# Fitting a nanobody to a core-binding domain

How does a binder cover a helical surface where charged and greasy side chains lie side by side? Burying hydrocarbon is generally favorable, but a carboxylate stripped of water needs new polar partners. Our target, a core-binding (CB) domain-containing protein from Hyphomicrobiales, poses this problem with aspartates, serines and arginines set among leucines, isoleucines and phenylalanine.

Target sequence: MKLIDVIDAYLSLQLSLGMRFESAHRLLRQFARAMGDVRMDEIRPQNVAEFLRGAGPLSATWALKHSVLSGLYRFAIAIQLVNGR

Starting nanobody: QVQLVESGGGVVQTGDSLMLSCTVSGHTLSTLNSGWFRQTPRKQREFVAAIFRVANLPIYGNSVKGRFTVSRDNAKNMVYLRMNSLKPEDTAVYFCAVRGPSASTAADPESWDYWGQGTQVTVSS

Predicted structure:
């Protein structure tokens, strides 16, 4: 599964449920840009750690980024199970 | 050239069901996200439903959730919208649309690359 496909579906699903998370939206776009045109399984833990570390105070920015990415990855696992592995 | 042709519109009664079809030609449907919008004369296009290529994930607008079902048949290159429990408020021109994946939301009409010409659905009291 391509990262951009998963993000597209995830953001659209959140909006359809009445959720408006502008900061999450912005962070996921930044993540897509940082990772590029890749599959989800091509993203290594060090790539994620580098994104989480980014600019700004670790405690504030890191926690928000971690929470948003955790939600994305839980979603990706759920749709991968539906998509038959 | 990519073309989308809707069919199945018409005049029905409140409470009826109707199924819209969209035939996609000039592109492979399985590589696209597909969706339905509707428009009345006094309003902007309203998002109705989408079906994503990832996991065939369906997504619905709040006004139709629980009543409408979006689906597709990739072998026939067709997208469907089954509309149940129709109300007069569902009266509109219904448009089929397709797009590639993007970081924009499906609810934004400007994120959609190709559109059909529309089919009229009229729900009488």
């Amino acid at each position: 599964m391509k990262l951009i496909d998963v993000i597209d579906a995830y953001l659209s699903l959140q909006l359809s449920l009445g959720m408006r998370f502008e900061s999450a939206h912005r962070l996921l776009r930044q993540f897509a840009r940082a990772m590029g045109d890749v599959r989800m399984d091509e993203i290594r833990p060090q790539n994620v750690a580098e994104f989480l570390r980014g600019a700004g105070p670790l405690s504030a920015t890191w926690a928000l980024k971690h929470s948003v990415l955790s939600g994305l990855y839980r979603f990706a696992i759920a749709i991968q199970l539906v998509n038959g592995r | 050239q990519v073309q989308l042709v809707e069919s199945g519109g018409g005049v029905v009664q409140t409470g009826d069901s109707l199924m819209l079809s969209c035939t996609v030609s000039g592109h492979t449907l399985s590589t696209l996200n597909s969706g339905w919008f509707r428009q009345t004369p006094r309003k902007q296009r309203e998002f109705v439903a989408a079906i994503f290529r990832v996991a065939n994930l369906p997504i619905y607008g709040n006004s139709v959730k629980g009543r409408f079902t979006v689906s597709r048949d990739n072998a026939k290159n067709m997208v469907y919208l089954r509309m149940n429990s129709l109300k007069p408020e569902d009266t509109a021109v219904y448009f089929c649309a397709v797009r590639g994946p993007s970081a924009s939301t499906a609810a934004d009409p400007e994120s959609w690359d190709y559109w059909g010409q529309g089919t009229q659905v009229t729900v009488s009291s």

All structures and binding outcomes here are computed predictions, not experimental measurements. Numbering runs sequentially along each chain rather than following an antibody scheme.

At the start, binder Asn33 in the CDR1 loop joins Arg99 and the Ser102 backbone in CDR3 around target Asp8. In CDR2, binder Arg53 pairs with target Asp5, while its neighbors supply hydrophobic packing. Each mutant is made from, and compared with, the best design so far: the incumbent.

## p.Ala103Leu

According to the prediction, the p.Ala103Leu mutant binds better than the starting design. In CDR3, alanine rests against target Arg29 and forms a backbone hydrogen bond with it. Leucine keeps both interactions and also reaches target Ile4, probably burying more nonpolar surface. The mutation is carried forward.

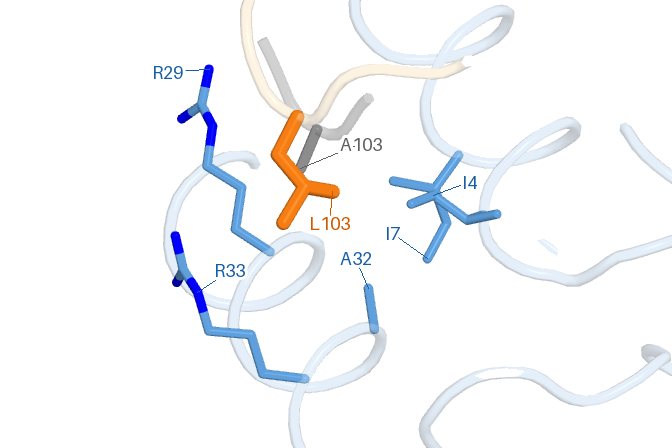
p.Ala103Leu near target Ile4 and Arg29, with the old side chain gray, the new one orange and target residues blue. Dashes in these pictures mark polar contacts in a single prediction; some don't hold up in repeat predictions, and the text doesn't count them.

## p.Leu57Lys + p.Ser102Gly

Next comes p.Leu57Lys + p.Ser102Gly, which is predicted to bind far more weakly than the incumbent. Binder Leu57 in CDR2 normally touches target Phe75, and the Ser102 backbone bonds to target Asp8; the mutant cannot be placed reliably. Lysine may put charge on a greasy patch, and glycine may loosen CDR3, but their effects cannot be separated.

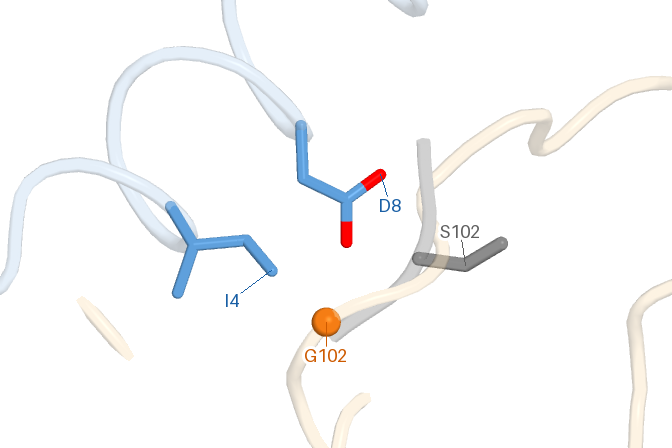
p.Ser102Gly near target Ile4 and Asp8, with the mutant laid onto the earlier design's pose.

## p.Gly100Arg

With p.Gly100Arg installed, the nanobody is expected to be a superior binder, and it becomes the incumbent. Both glycine and arginine at this CDR3 position only graze target Asp8, so the contacts do not explain the gain.

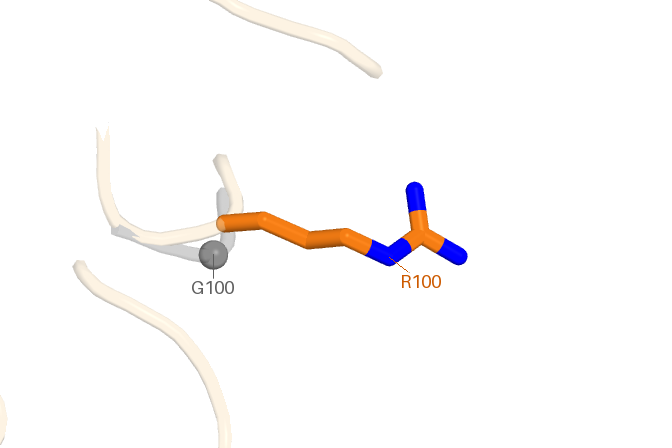
p.Gly100Arg, with no target residue close enough to be drawn.

## p.Leu57Pro

The prediction has p.Leu57Pro binding far worse than the incumbent. Leucine lies against target Phe75, whereas the proline mutant has no dependable binding geometry. Proline has less reach, lacks a backbone NH and restricts the chain, so it may distort CDR2.

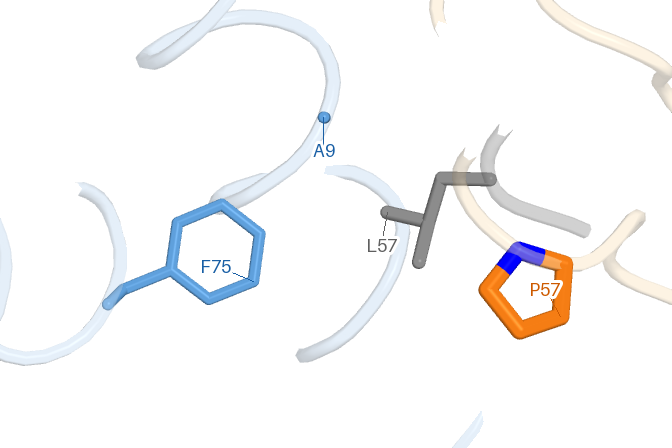
p.Leu57Pro beside target Ala9 and Phe75.

## p.Asn33Asp + p.Phe52Leu

On evaluation, p.Asn33Asp + p.Phe52Leu shows far weaker computed binding. In the incumbent, Asn33 hydrogen-bonds to target Asp8, and Phe52 in CDR2 covers target Asp8, Ala9 and Ser12. The mutant yields no trustworthy complex. Repulsion between carboxylates, loss of the aromatic face, or both could be responsible.

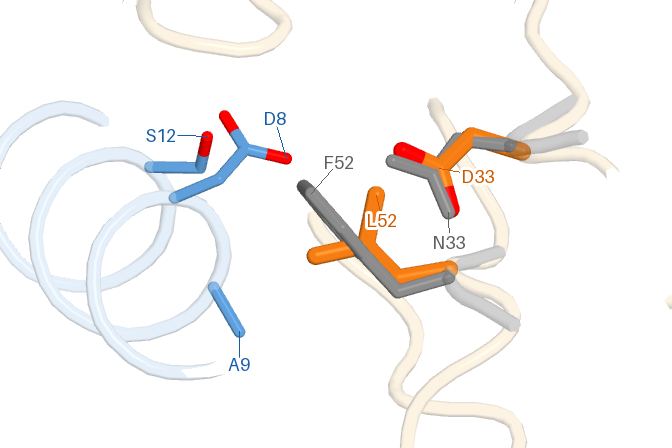
p.Asn33Asp + p.Phe52Leu with target Asp8, Ala9 and Ser12.

## p.Thr105Phe

With p.Thr105Phe in place, the nanobody is a predicted inferior binder. Threonine in CDR3 touches target Leu15; phenylalanine keeps that contact and adds target His25 and Arg29. Wider contact thus brings no benefit, perhaps because the ring is awkward to accommodate.

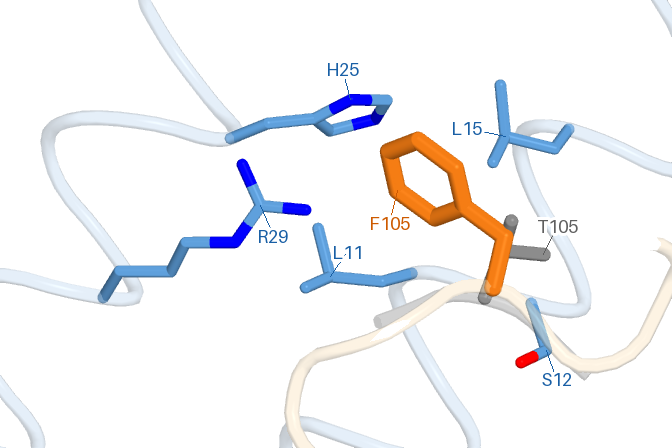
p.Thr105Phe among target Leu15, His25 and Arg29.

## p.Pro101Arg

By the prediction, p.Pro101Arg binds worse than the incumbent. Proline in CDR3 sits against target Ile4 and Asp5. Arginine still touches Ile4 and forms salt bridges to target Asp5 and Asp37, but binder Val54 loses target Ile79. The new ion pairs may not repay that loss and the removal of proline's rigidity.

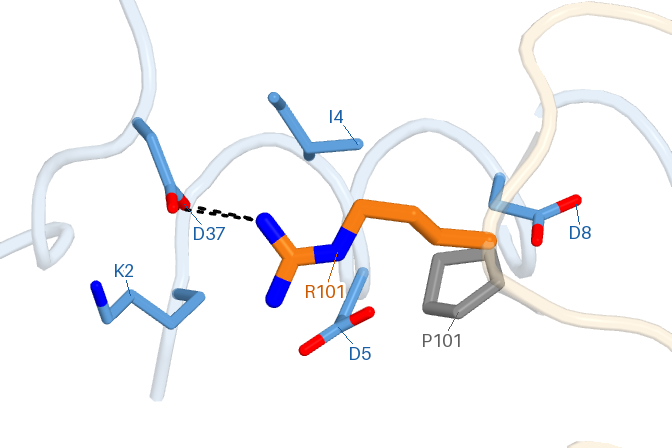
p.Pro101Arg with target Ile4, Asp5 and Asp37.

## p.Leu57Phe

Now take p.Leu57Phe: its modelled binding is stronger, and it replaces the incumbent. Where leucine meets only target Phe75, phenylalanine spans target Leu13, Phe75 and Ile79. A broad nonpolar ring plausibly fills this hydrophobic patch more completely.

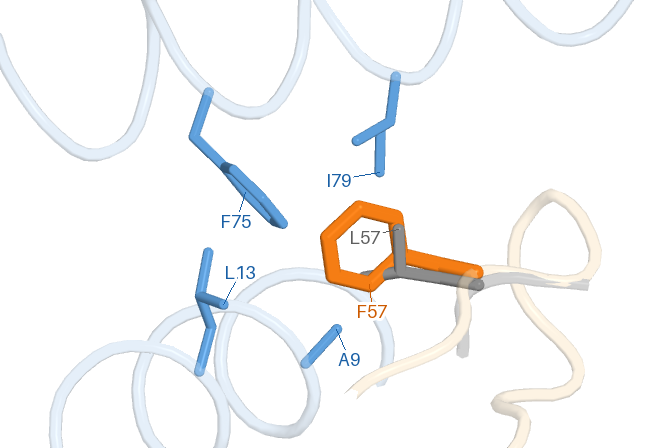
p.Leu57Phe with target Leu13, Phe75 and Ile79.

## p.Ile59Ser

Carrying p.Ile59Ser, the nanobody is expected to be a poorer binder. Isoleucine in CDR2 leans on target Ser12 and Leu13, while serine hydrogen-bonds to Ser12. Binder Phe57 gains target Ala9, and binder Lys65 bonds to the target Ser16 backbone. However, binder Ala106 loses its backbone bond to Ser12, and binder Leu103 leaves target Arg33. The new polar contacts seem a poor exchange for hydrophobic cover.

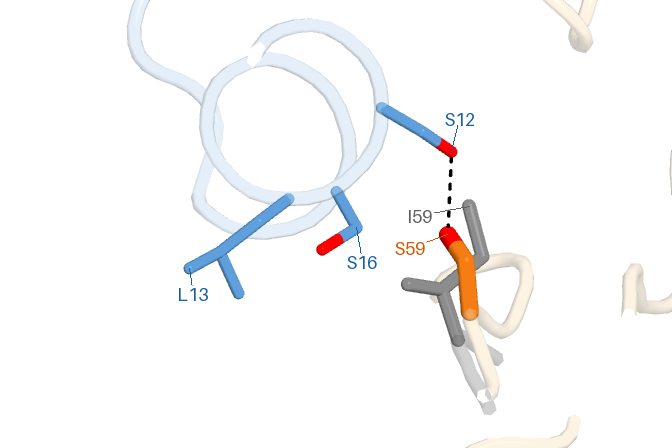
p.Ile59Ser beside target Ser12, Leu13 and Ser16.

## p.Val54Ile

According to the prediction, p.Val54Ile binds about as well as the incumbent. This CDR2 residue keeps target Met1, Asp5 and Ile79 and adds Val6. Meanwhile binder Phe57 loses target Ile79, and binder Leu103 loses target Arg33. The changes may cancel, and valine stays.

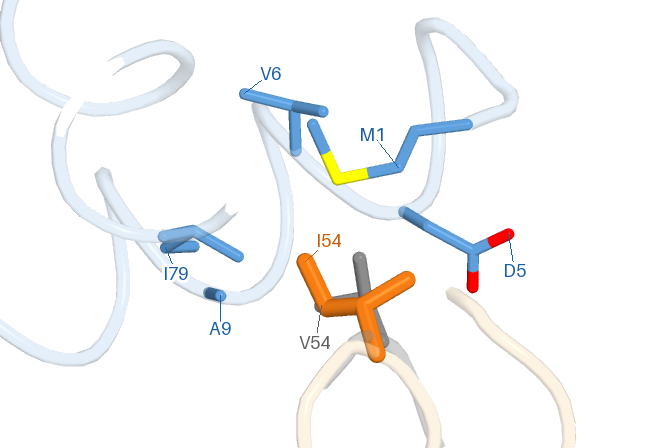
p.Val54Ile among target Met1, Asp5, Val6 and Ile79.

## p.Phe52Tyr

Evaluating p.Phe52Tyr gives far weaker predicted binding. Phenylalanine lies across target Asp8, Ala9 and Ser12, but with tyrosine no convincing arrangement emerges. The only addition is a hydroxyl, which may lack either room or a hydrogen-bond partner.

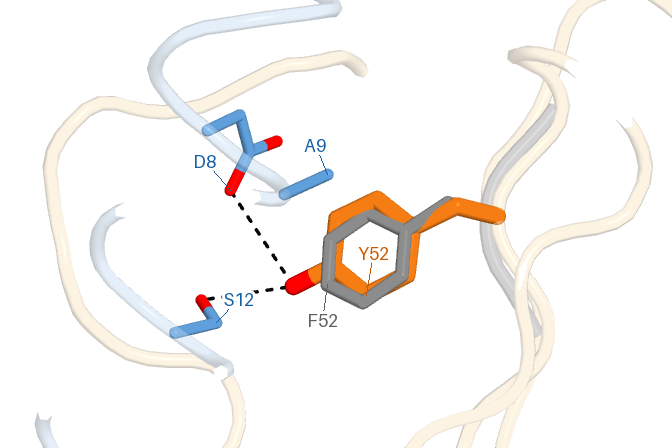
p.Phe52Tyr with target Asp8, Ala9 and Ser12.

## p.Phe52Ile

With p.Phe52Ile installed, the nanobody is modelled as a far inferior binder. Isoleucine retains target Ala9 and Ser12 but not Asp8. Binder Arg53, Phe57 and Ile59 lose packing against target Asp5, Ile79 and Leu13 respectively, although new contacts form elsewhere with target Ala9 and Ser16. Together with the tyrosine result, this suggests a need for a flat, unsubstituted ring.

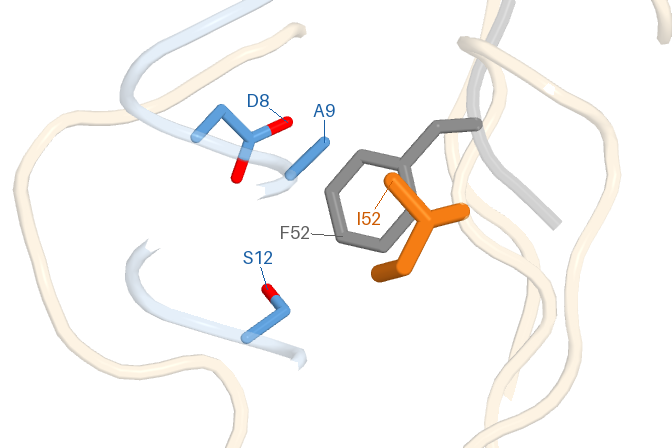
p.Phe52Ile with target Asp8, Ala9 and Ser12.

## p.Thr105Val + p.Ala107Leu

The prediction has p.Thr105Val + p.Ala107Leu binding better than the incumbent, and both CDR3 mutations are kept. Valine swaps threonine's hydroxyl for a methyl and touches target Leu11 and Ser12 as well as Leu15. Alanine makes no lasting contact, whereas leucine reaches target Ser12, Leu15 and Ser16. Binder Pro101 gives up target Ile4. Better nonpolar cover of the helix is the likely benefit, but neither mutation can be credited alone.

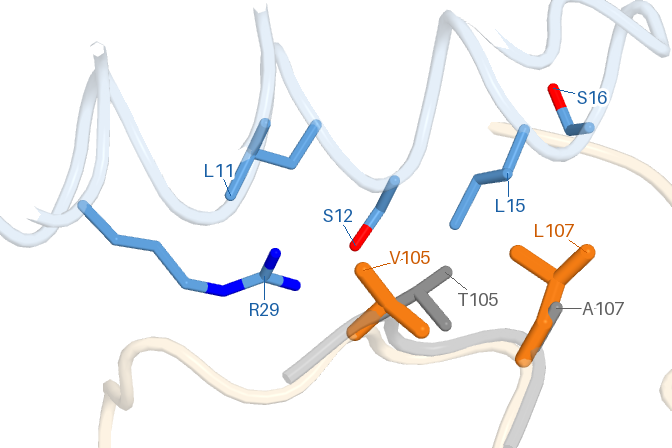
p.Thr105Val + p.Ala107Leu with target Leu11, Ser12, Leu15 and Ser16.

## p.Leu103Tyr

Consider p.Leu103Tyr, whose computed binding roughly matches the incumbent's. Leucine by now contacts target Arg29, Ala32 and Arg33. Tyrosine exchanges Arg33 for target Ile4 and Ile7, and the backbone hydrogen bond shifts from Arg29 to target His25. Binder Pro101 also regains Ile4. The site apparently accepts either large side chain, and leucine stays.

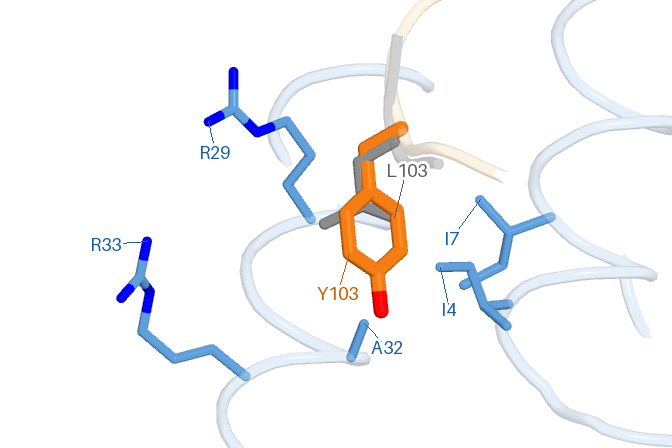
p.Leu103Tyr among target Ile4, Ile7, Arg29, Ala32 and Arg33.

## p.Asn33Lys

With p.Asn33Lys, the nanobody is expected to be a far poorer binder. Asparagine hydrogen-bonds to target Asp8, while the lysine mutant has no reliable placement. Opposite charge is evidently not enough: lysine may be too long, or may crowd binder Arg99, which already pairs with that carboxylate.

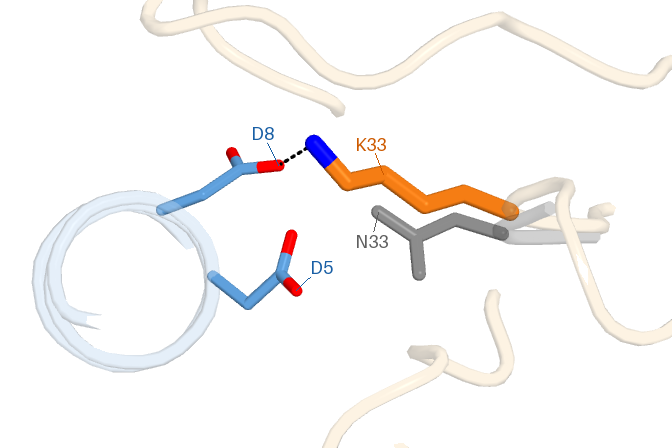
p.Asn33Lys near target Asp5 and Asp8.

## p.Ser104Gly

In the prediction, p.Ser104Gly binds much like the incumbent. Serine in CDR3 hardly meets target Asp8, whereas glycine makes a backbone hydrogen bond to it. Binder Leu103 trades target Arg33 for Ile7, and binder Val105 loses target Leu11 and Leu15. Lost packing may offset the new bond, and serine is retained.

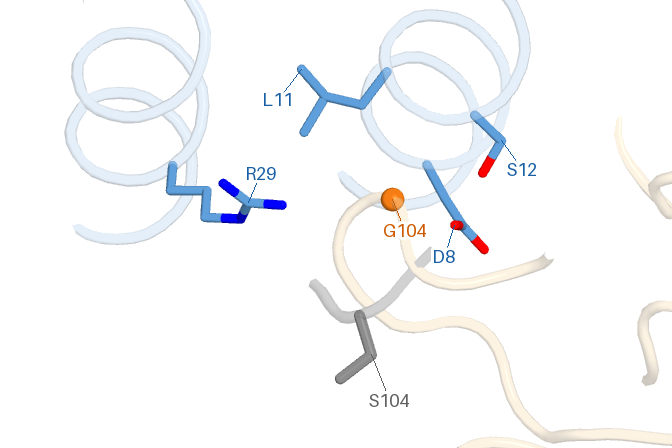
p.Ser104Gly near target Asp8 and Leu11, with the old binder laid onto the new pose.

## p.Leu103Pro

Turning to p.Leu103Pro, we find weaker predicted binding than the incumbent's. Proline preserves the packing and backbone bond with target Arg29 and touches target Ile4, but loses target Ala32 and Arg33. Like alanine, it probably lacks the reach of leucine or tyrosine.

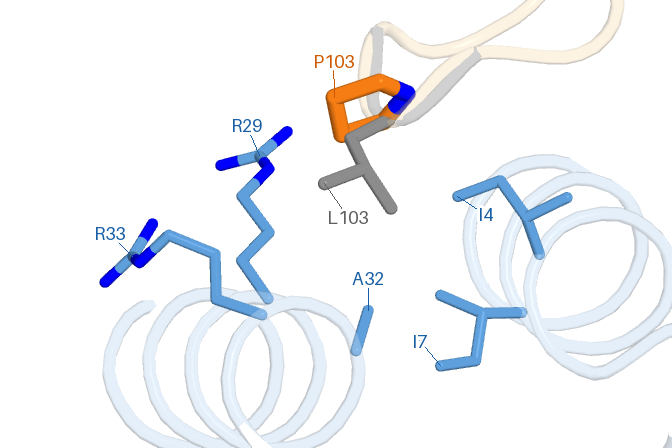
p.Leu103Pro with target Ile4, Arg29, Ala32 and Arg33.

## The resulting design

The overall best design carries p.Leu57Phe + p.Gly100Arg + p.Ala103Leu + p.Thr105Val + p.Ala107Leu. It is predicted to bind far better than the starting nanobody, with a confidently modelled interface.

Final sequence: QVQLVESGGGVVQTGDSLMLSCTVSGHTLSTLNSGWFRQTPRKQREFVAAIFRVANFPIYGNSVKGRFTVSRDNAKNMVYLRMNSLKPEDTAVYFCAVRRPSLSVALDPESWDYWGQGTQVTVSS

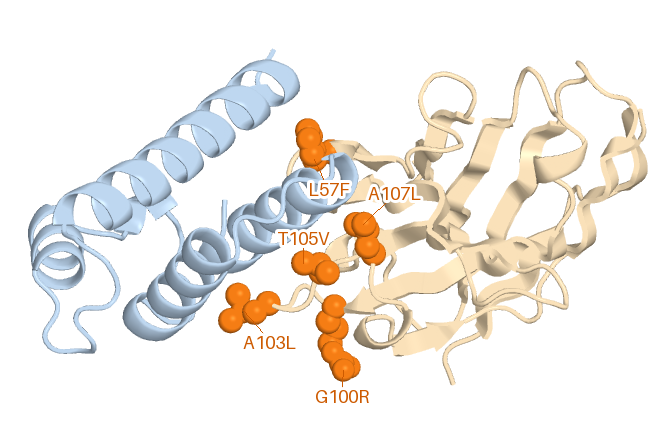
The final complex, with the target pale blue, the binder pale orange and side chains that differ from the start as orange spheres.

## What this target wants

The predictions favor a conserved polar center with fuller hydrophobic packing around it. Target Asp8 is served by the binder's Asn33 amide, Arg99 charge and Ser102 backbone, and target Asp5 by binder Arg53.

In the binder's CDR2, they favor phenylalanine at 52 and 57, valine or isoleucine at 54, and isoleucine at 59. In CDR3, they favor proline at 101, a large side chain such as leucine or tyrosine at 103, and the aliphatic pair Val105 and Leu107. Arginine is preferred at 100, though no contact explains why.

They argue against replacing binder Phe52, even conservatively, and against charge at 33, proline at 57 or 103, serine at 59, arginine at 101 and phenylalanine at 105. Extra hydrogen bonds or salt bridges bring no predicted gain here when existing packing is lost along the way.